Designing a minibinder against pantoate--beta-alanine ligase

The target is pantoate--beta-alanine ligase from Hyphomonas sp., or possibly one domain of it.

Target sequence: RRAAGAMFAALHRASVRLSQGALPSDVRPEAEAHLLRSGFRSVDYVALVDQDTLAALPDDAPIPPGTARLLGAAWLGRTRLIDNLSVTR

Starting binder sequence: ERYRHFLRIISQIEPGSRVLLEFSDGERREATVLAIRVLDESAGGYQIRAKDENGERYLLDLFAAVEPDIGYLIAELSDGRFVKVYLRER

Predicted structure:
């Protein structure tokens, strides 16, 4: 299966949305749905954190200027896959 | 391609390697790697067991693919926290 590529693709799509000012509260469910459509059985999280501290960022505001990081965890059958990428605004 | 940098870093980690764990609240712990386990080679699924100087043990699920210029890996602890993992020399 191409599920590892699908994790990155979902996170990348989310990163583009966030860099354009979309709210994390809108983007995270979109990314979760993307993962489910791609064949993941379930999604543990799509998390958005500050790049420097790894502390969670608020859902109800666009990401601040600078760099954030998206992290995802989801189940492909019995395998838990995790991946991440940076988001710059 | 993006996994090549991650794989180069992970290949340098072996039992006995020293790492610095940096938590989101700024706390830092020096730890020694006890074991490395491959969970899924095709997806970059690697897990490190480590022990700090006080005997506290850590199970670190490493996130695949980091940018070449950031100088650390990111891991998830079993309690859901994220930590930076710096590979130490010596």
């Amino acid at each position: 299966r191409r599920a590892a590529g699908a994790m990155f693709a979902a996170l990348h799509r989310a990163s583009v949305r966030l860099s354009q000012g979309a709210l994390p509260s809108d983007v995270r469910p979109e990314a979760e749905a993307h993962l489910l459509r791609s064949g993941f059985r379930s999604v543990d999280y799509v998390a958005l954190v500050d790049q420097d501290t790894l502390a969670a960022l608020p859902d109800d505001a666009p990401i601040p200027p600078g760099t954030a990081r998206l992290l995802g965890a989801a189940w492909l059958g019995r395998t838990r896959l995790i991946d991440n990428l940076s988001v710059t605004r | 391609e993006r996994y090549r940098h991650f794989l180069r870093i992970i290949s340098q980690i072996e039992p006995g390697s020293r790492v610095l764990l940096e938590f989101s609240d700024g706390e830092r712990r020096e730890a020694t790697v006890l074991a490395i386990r491959v969970l899924d080679e095709s997806a970059g699924g690697y897990q490190i067991r480590a022990k700090d100087e006080n005997g506290e043990r850590y199970l670190l699920d490493l996130f695949a693919a980091v940018e070449p210029d950031i100088g650390y890996l990111i891991a998830e602890l079993s309690d859901g926290r994220f930590v930076k993992v710096y590979l130490r020399e010596r």

Every structure and outcome here comes from computation, and no affinity is measured.

The first trial introduces V66S into the starting design, our initial reference, and is predicted to impair binding. The binder's Val66, in a loop, has no stable contact, while serine rests against the target's Phe8. However, hydrogen bonds from the binder's Arg2 to the target's Asn84 backbone and from the binder's Tyr72 to the target's Gln51 side chain disappear, perhaps outweighing the gain.

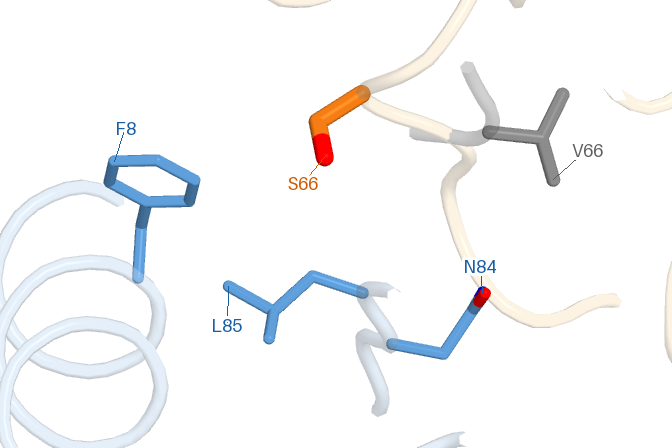
V66S near the target's Phe8, Asn84 and Leu85, with the old binder laid onto the new pose, the old side chain gray, the new one orange and target residues blue. These views use one predicted model apiece and draw its polar contacts as dashes; some don't hold up in repeat predictions, and the text doesn't count them.

In the next trial, the E22R/A64K variant is predicted to bind more strongly than the reference. Arg22, on a binder strand, now grazes the target's Asp52, and the binder's Lys84 gains a salt bridge to that aspartate. In a binder loop, Lys64 loses alanine's backbone hydrogen bond to the target's Asn84. Extra positive charge may suit this acidic spot, but neither change is tested alone. Both enter the reference.

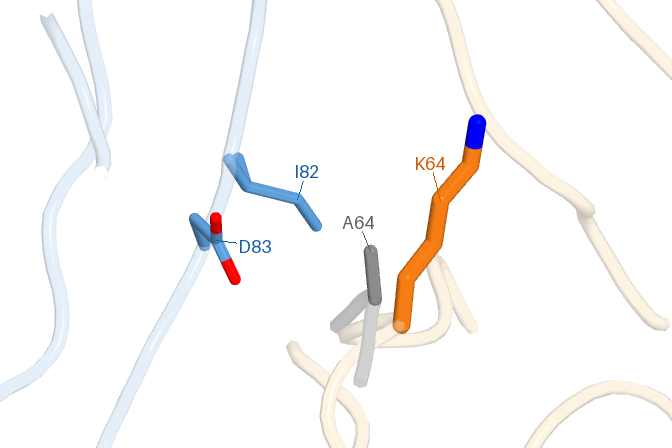
A64K beside the target's Ile82 and Asp83.

The computed affinity of F82V/K84R is far lower than the reference's. The binder's Phe82, on a strand, covers the target's Tyr45, Ala47, Val49, Leu54 and Leu71, whereas valine reaches only the leucines. Arg84 keeps lysine's hydrogen bond to the target's Asp52 backbone but loses the salt bridge. Either loss could matter, and the reference stands.

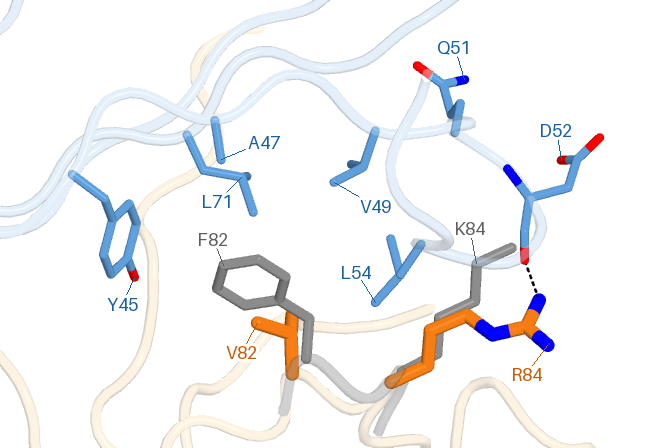
F82V/K84R with the target's Tyr45, Ala47, Val49, Gln51, Asp52, Leu54 and Leu71.

Under F63I, predicted affinity drops sharply. The binder's Phe63 extends from a loop to the target's Leu71, Ile82, Asp83 and Asn84, and isoleucine keeps all but Asp83. Since both side chains are nonpolar, the size and flat shape of the ring probably matter.

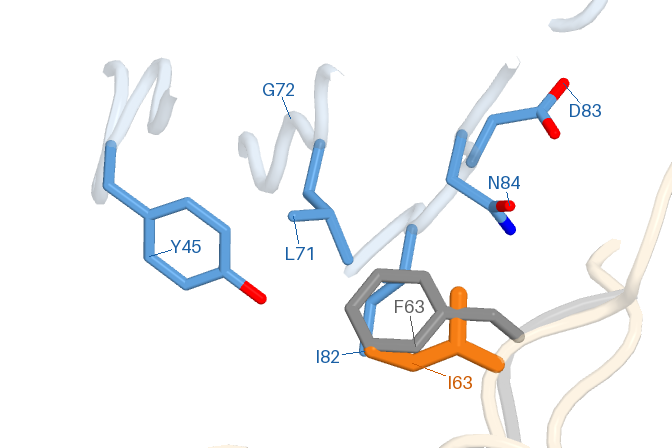
F63I with the target's Tyr45, Leu71, Gly72, Ile82, Asp83 and Asn84.

With I74E/F82Y, the binder's modelled hold on the target loosens greatly. In the reference, Ile74 lies on a binder strand against the target's Leu54 and Arg69, close to the patch under Phe82. The variant cannot be placed reliably, so its contacts are unknown. Both changes bring polar groups to largely nonpolar surface, and we cannot separate their effects.

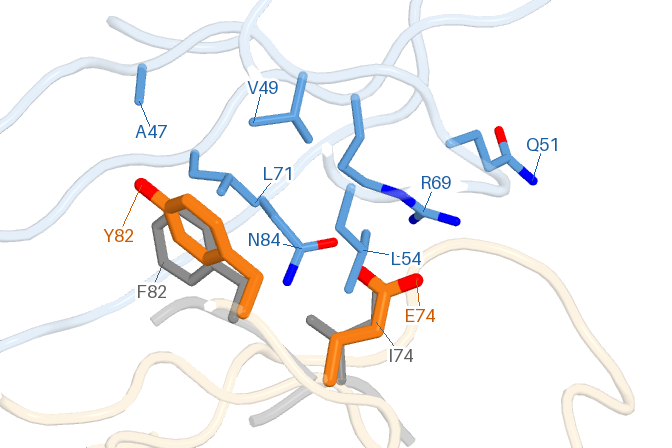
I74E/F82Y near the target's Ala47, Val49, Leu54, Arg69 and Leu71.

Introduced alone, F82N is predicted to impair binding severely, and again no trustworthy bound structure emerges. Asparagine is small and polar, so it presumably cannot replace the ring over the target's Ala47, Val49 and neighboring leucines. This trial shows that the binder's position 82 matters in its own right.

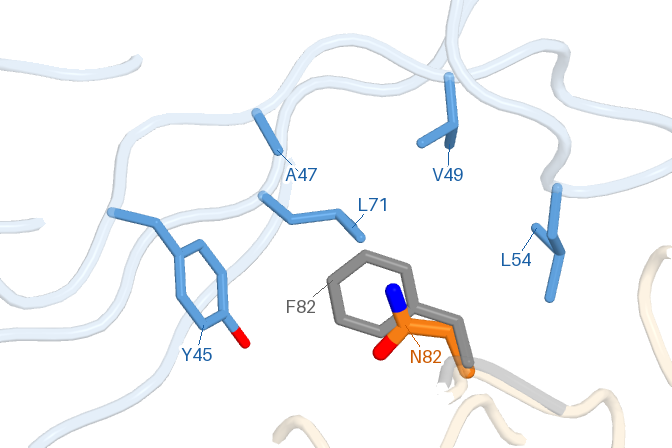
F82N with the target's Tyr45, Ala47, Val49, Leu54 and Leu71.

The E76N variant seems, in the model, to bind less strongly than the reference. The binder's Glu76, on a strand, lies against the target's Tyr45, hydrogen bonds to it and forms a salt bridge with the target's Arg80. Asparagine preserves the tyrosine contacts but has no charge. The binder's Asp61 pairs with Arg80 instead, apparently without making up the loss.

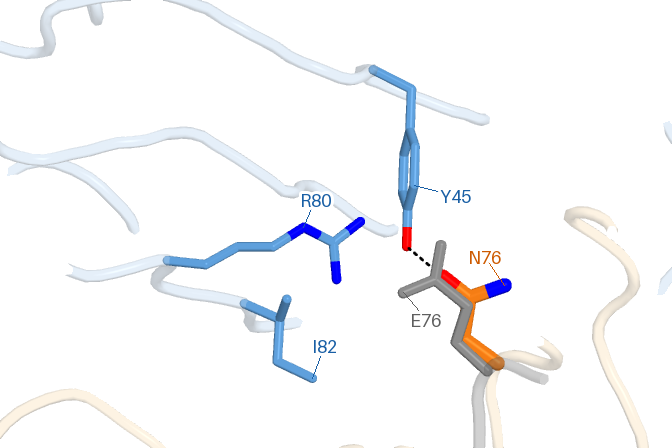
E76N with the target's Tyr45, Arg80 and Ile82.

For I74D, predicted affinity is lower than the reference's. Aspartate still touches the target's Leu54 and trades nonpolar contact with the target's Arg69 for a salt bridge. Meanwhile, the binder's Lys84 loses its salt bridge and hydrogen bond to the target's Asp52, bonding to the Gln51 backbone instead. The new ion pair may not repay the cost of putting a charge beside a leucine.

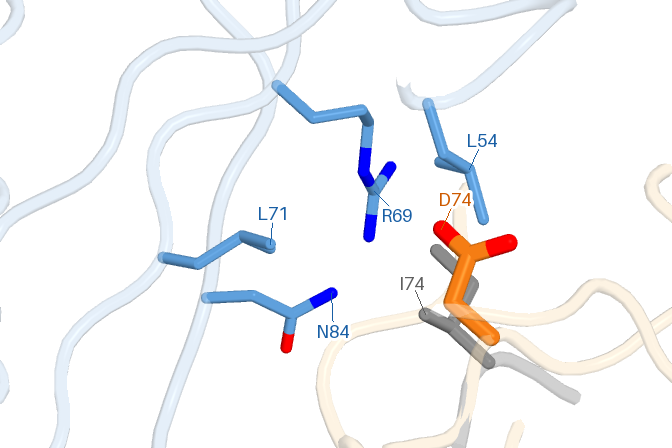
I74D with the target's Leu54, Arg69, Leu71 and Asn84.

Under I70Y, computed affinity hardly moves. The binder's Ile70, in a loop, only brushes the target's Arg69, while tyrosine settles against the target's Gln51. The binder's Arg22 gains a salt bridge to the target's Asp52, but its Glu67 loses one to Arg69. These effects may cancel, and the reference keeps isoleucine.

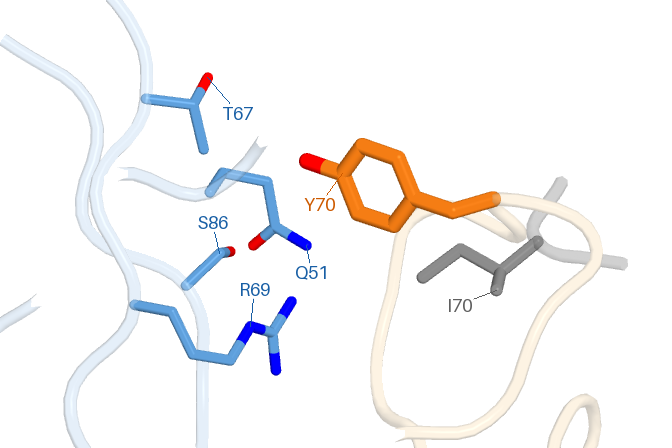
I70Y with the target's Gln51, Thr67, Arg69 and Ser86.

With E76L, the predicted hold loosens greatly, and the binding geometry becomes uncertain. Leucine can neither hydrogen bond to the target's Tyr45 nor pair with its Arg80. Asparagine keeps the hydrogen bond and costs less, which suggests that both polarity and charge contribute at the binder's position 76.

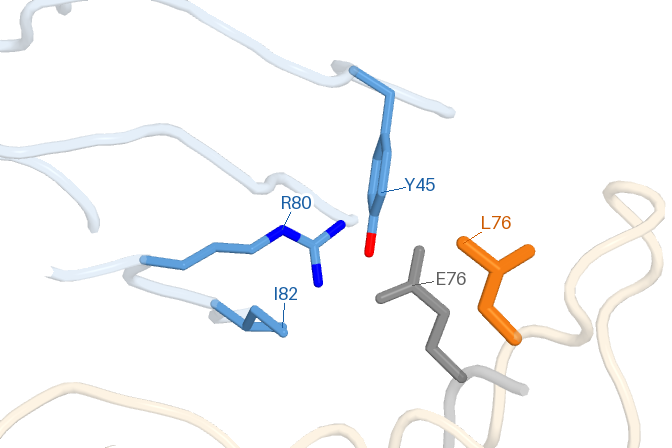
E76L with the target's Tyr45, Arg80 and Ile82.

Introducing E67Q is expected to impair binding. From a binder loop, Glu67 forms a salt bridge with the target's Arg69 and a hydrogen bond with its Ser86. Glutamine, similar in shape but neutral, keeps only the latter. The missing charge is a plausible cause, although the binder's Arg2 and Ala65 also lose their links to the target's Asp83 and Asn84, respectively.

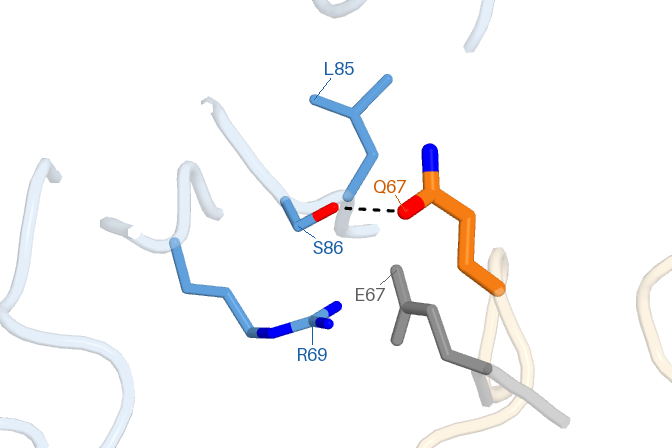
E67Q with the target's Arg69, Leu85 and Ser86.

The L62K variant is predicted to bind far less strongly than the reference, with no dependable placement on the target. The binder's Leu62, on a strand, only skims the target's Ile82, so lost contact explains little. Lysine might disturb the support for the adjacent Phe63, or sit poorly near the target's Arg80.

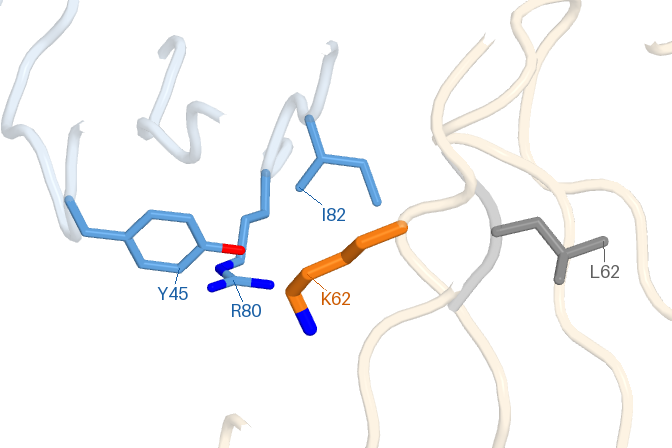
L62K near the target's Tyr45, Arg80 and Ile82, with the variant laid onto the earlier design's pose.

For R2K/F82W, modelled affinity is lower than the reference's. The binder's Arg2, in a loop, rests on the target's helical Phe8 and pairs with its Asp83, whereas lysine loses the salt bridge and only grazes the helix. Trp82 covers most of phenylalanine's patch and hydrogen bonds to the target's Tyr45, but leaves Leu54. A larger ring evidently can fit, though we cannot tell which change causes the decline.

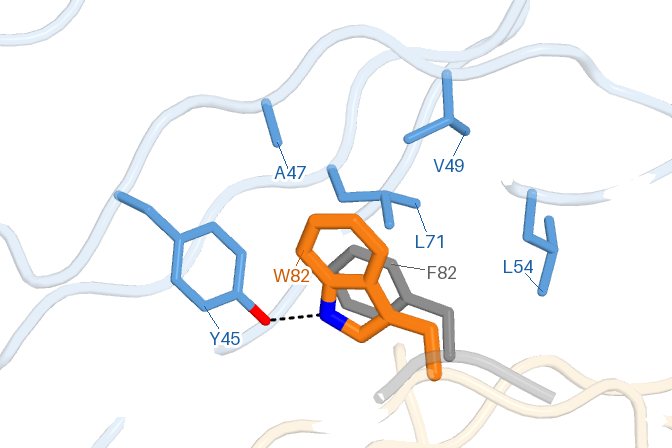
F82W with the target's Tyr45, Ala47, Val49, Leu54 and Leu71.

Under V83I, predicted affinity stays about level. This strand position lies between the binder's Phe82 and Lys84, yet either side chain makes only glancing contact with the target's Leu54. The extra carbon seems to find nothing to fill, and valine stays.

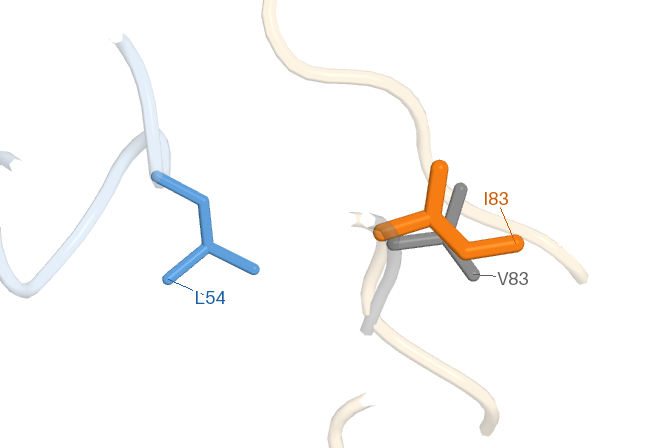
V83I beside the target's Leu54.

With A65N, the computed hold tightens. The binder's Ala65, in a loop, already hydrogen bonds through its backbone to the target's Asn84. Asparagine keeps that bond, adds a side-chain bond to the Asn84 backbone, and bonds through its own backbone to the target's Arg69. This network probably anchors the loop, even though the binder's Arg2 loses its salt bridge to the target's Asp83. A65N joins the reference.

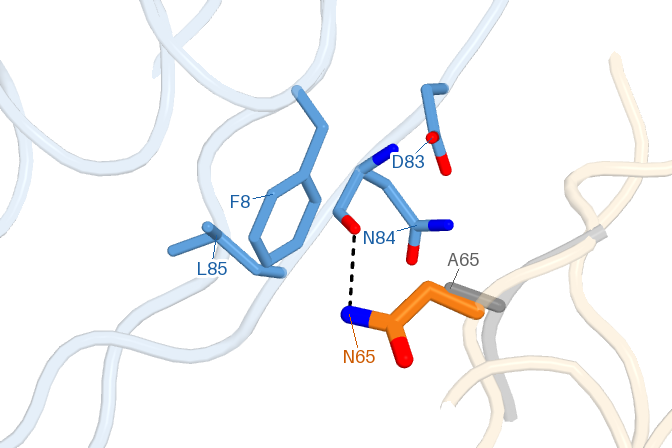
A65N with the target's Phe8, Asp83, Asn84 and Leu85.

Introduced together, K64N/I70P is predicted to impair binding. Asn64, like lysine, touches the target only lightly around Asp83, and Pro70 loses isoleucine's faint contact with the target's Gln51. The binder's Arg2 regains its salt bridge, but its Tyr3 and Asn65 lose hydrogen bonds to the target's Asp83 and Arg69, respectively. Either change may reshape the loop, so the reference keeps both original residues.

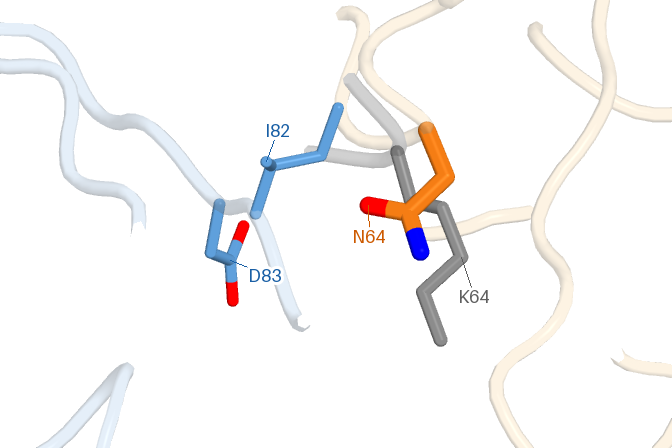
K64N beside the target's Ile82 and Asp83.

The A43F variant appears, by prediction, to bind about as strongly as the reference. The binder's Ala43, in a loop, touches the target's Leu81, and phenylalanine also reaches the target's Ala4, Leu76 and Thr79. The contacts do not explain why this wider coverage brings no benefit. Alanine is retained.

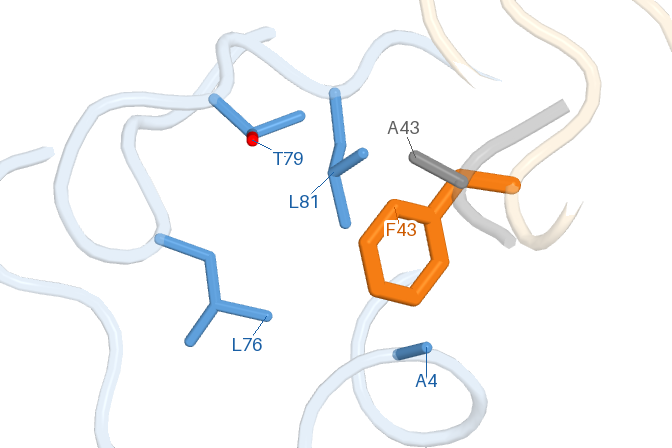
A43F with the target's Ala4, Leu76, Thr79 and Leu81.

For F63Y, computed affinity is far lower than the reference's. Tyrosine keeps phenylalanine's contacts and adds a hydrogen bond to the target's Tyr45, while the binder's Asn65 loses its bond to the target's Arg69. These differences hardly account for so large a drop. Taken with F63I, the result suggests a closely fitted site that tolerates neither a different shape nor an added hydroxyl.

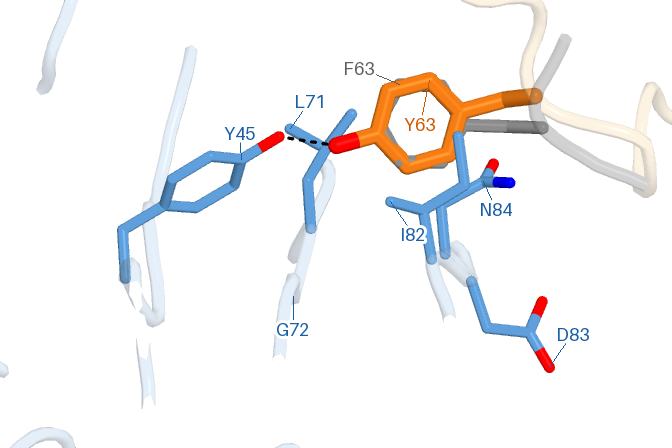
F63Y with the target's Tyr45, Leu71, Gly72, Ile82, Asp83 and Asn84.

Under G45E, predicted affinity rises. The binder's Gly45, on a strand, makes no lasting contact, but glutamate lies along the target's Leu81 and hydrogen bonds to the backbone of its Ile82. The binder's Lys64 gains a bond to that backbone too. The longer side chain probably helps by reaching unused backbone groups on a target strand. G45E is carried forward.

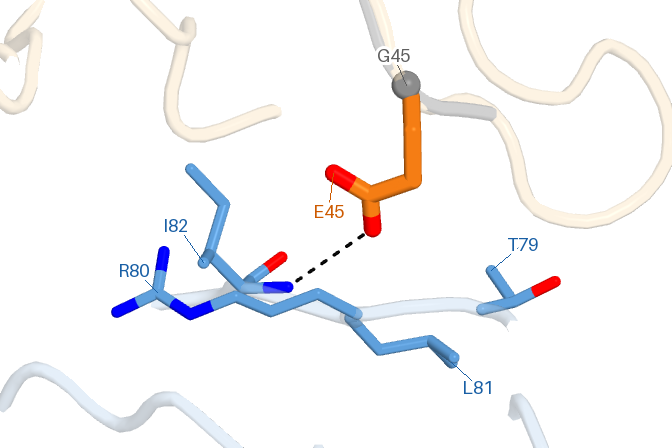
G45E with the target's Thr79, Arg80, Leu81 and Ile82.

The best design therefore carries E22R/G45E/A64K/A65N. It is predicted to bind far better than the starting design, and its interface is modelled with confidence.

Final binder sequence: ERYRHFLRIISQIEPGSRVLLRFSDGERREATVLAIRVLDESAGEYQIRAKDENGERYLLDLFKNVEPDIGYLIAELSDGRFVKVYLRER

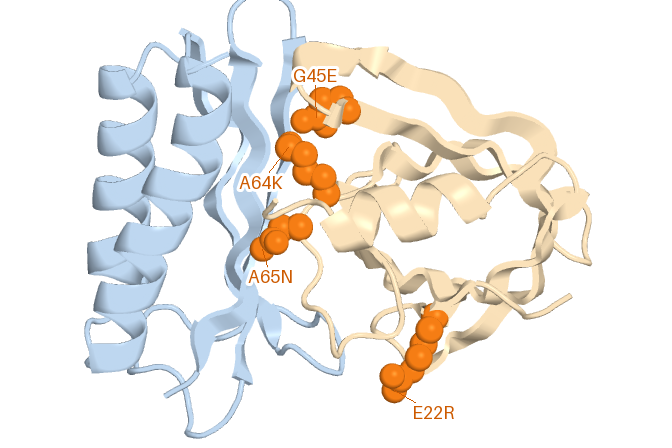
The whole final complex, with the target pale blue, the binder pale orange and the side chains that differ from the start as orange spheres.

For this target, the predictions favor a nonpolar core on the strands, with binder phenylalanines at 63, against the target's Leu71 and Ile82, and at 82, over its Tyr45, Ala47, Val49, Leu54 and Leu71. They also favor keeping the binder's Ile74 and Leu62 nonpolar.

Around that core, they favor matched charges, with the binder's Glu76 facing the target's Arg80 and Tyr45, and its Glu67 facing Arg69. The binder's Lys84 pairs with the target's Asp52, and the favored design also has Arg2, Arg22 and Lys64, though none of these basic residues is tested alone. The clearest predicted gains come from polar side chains that reach the target's backbone, namely the binder's Asn65 at Asn84 and Glu45 at Ile82.

The predictions argue against shrinking either phenylalanine, adding a hydroxyl at binder position 63, charging 62 or 74, neutralizing 67 or 76, and placing serine at 66. Extra bulk at binder positions 43, 70 and 83 is tolerated but brings no predicted benefit.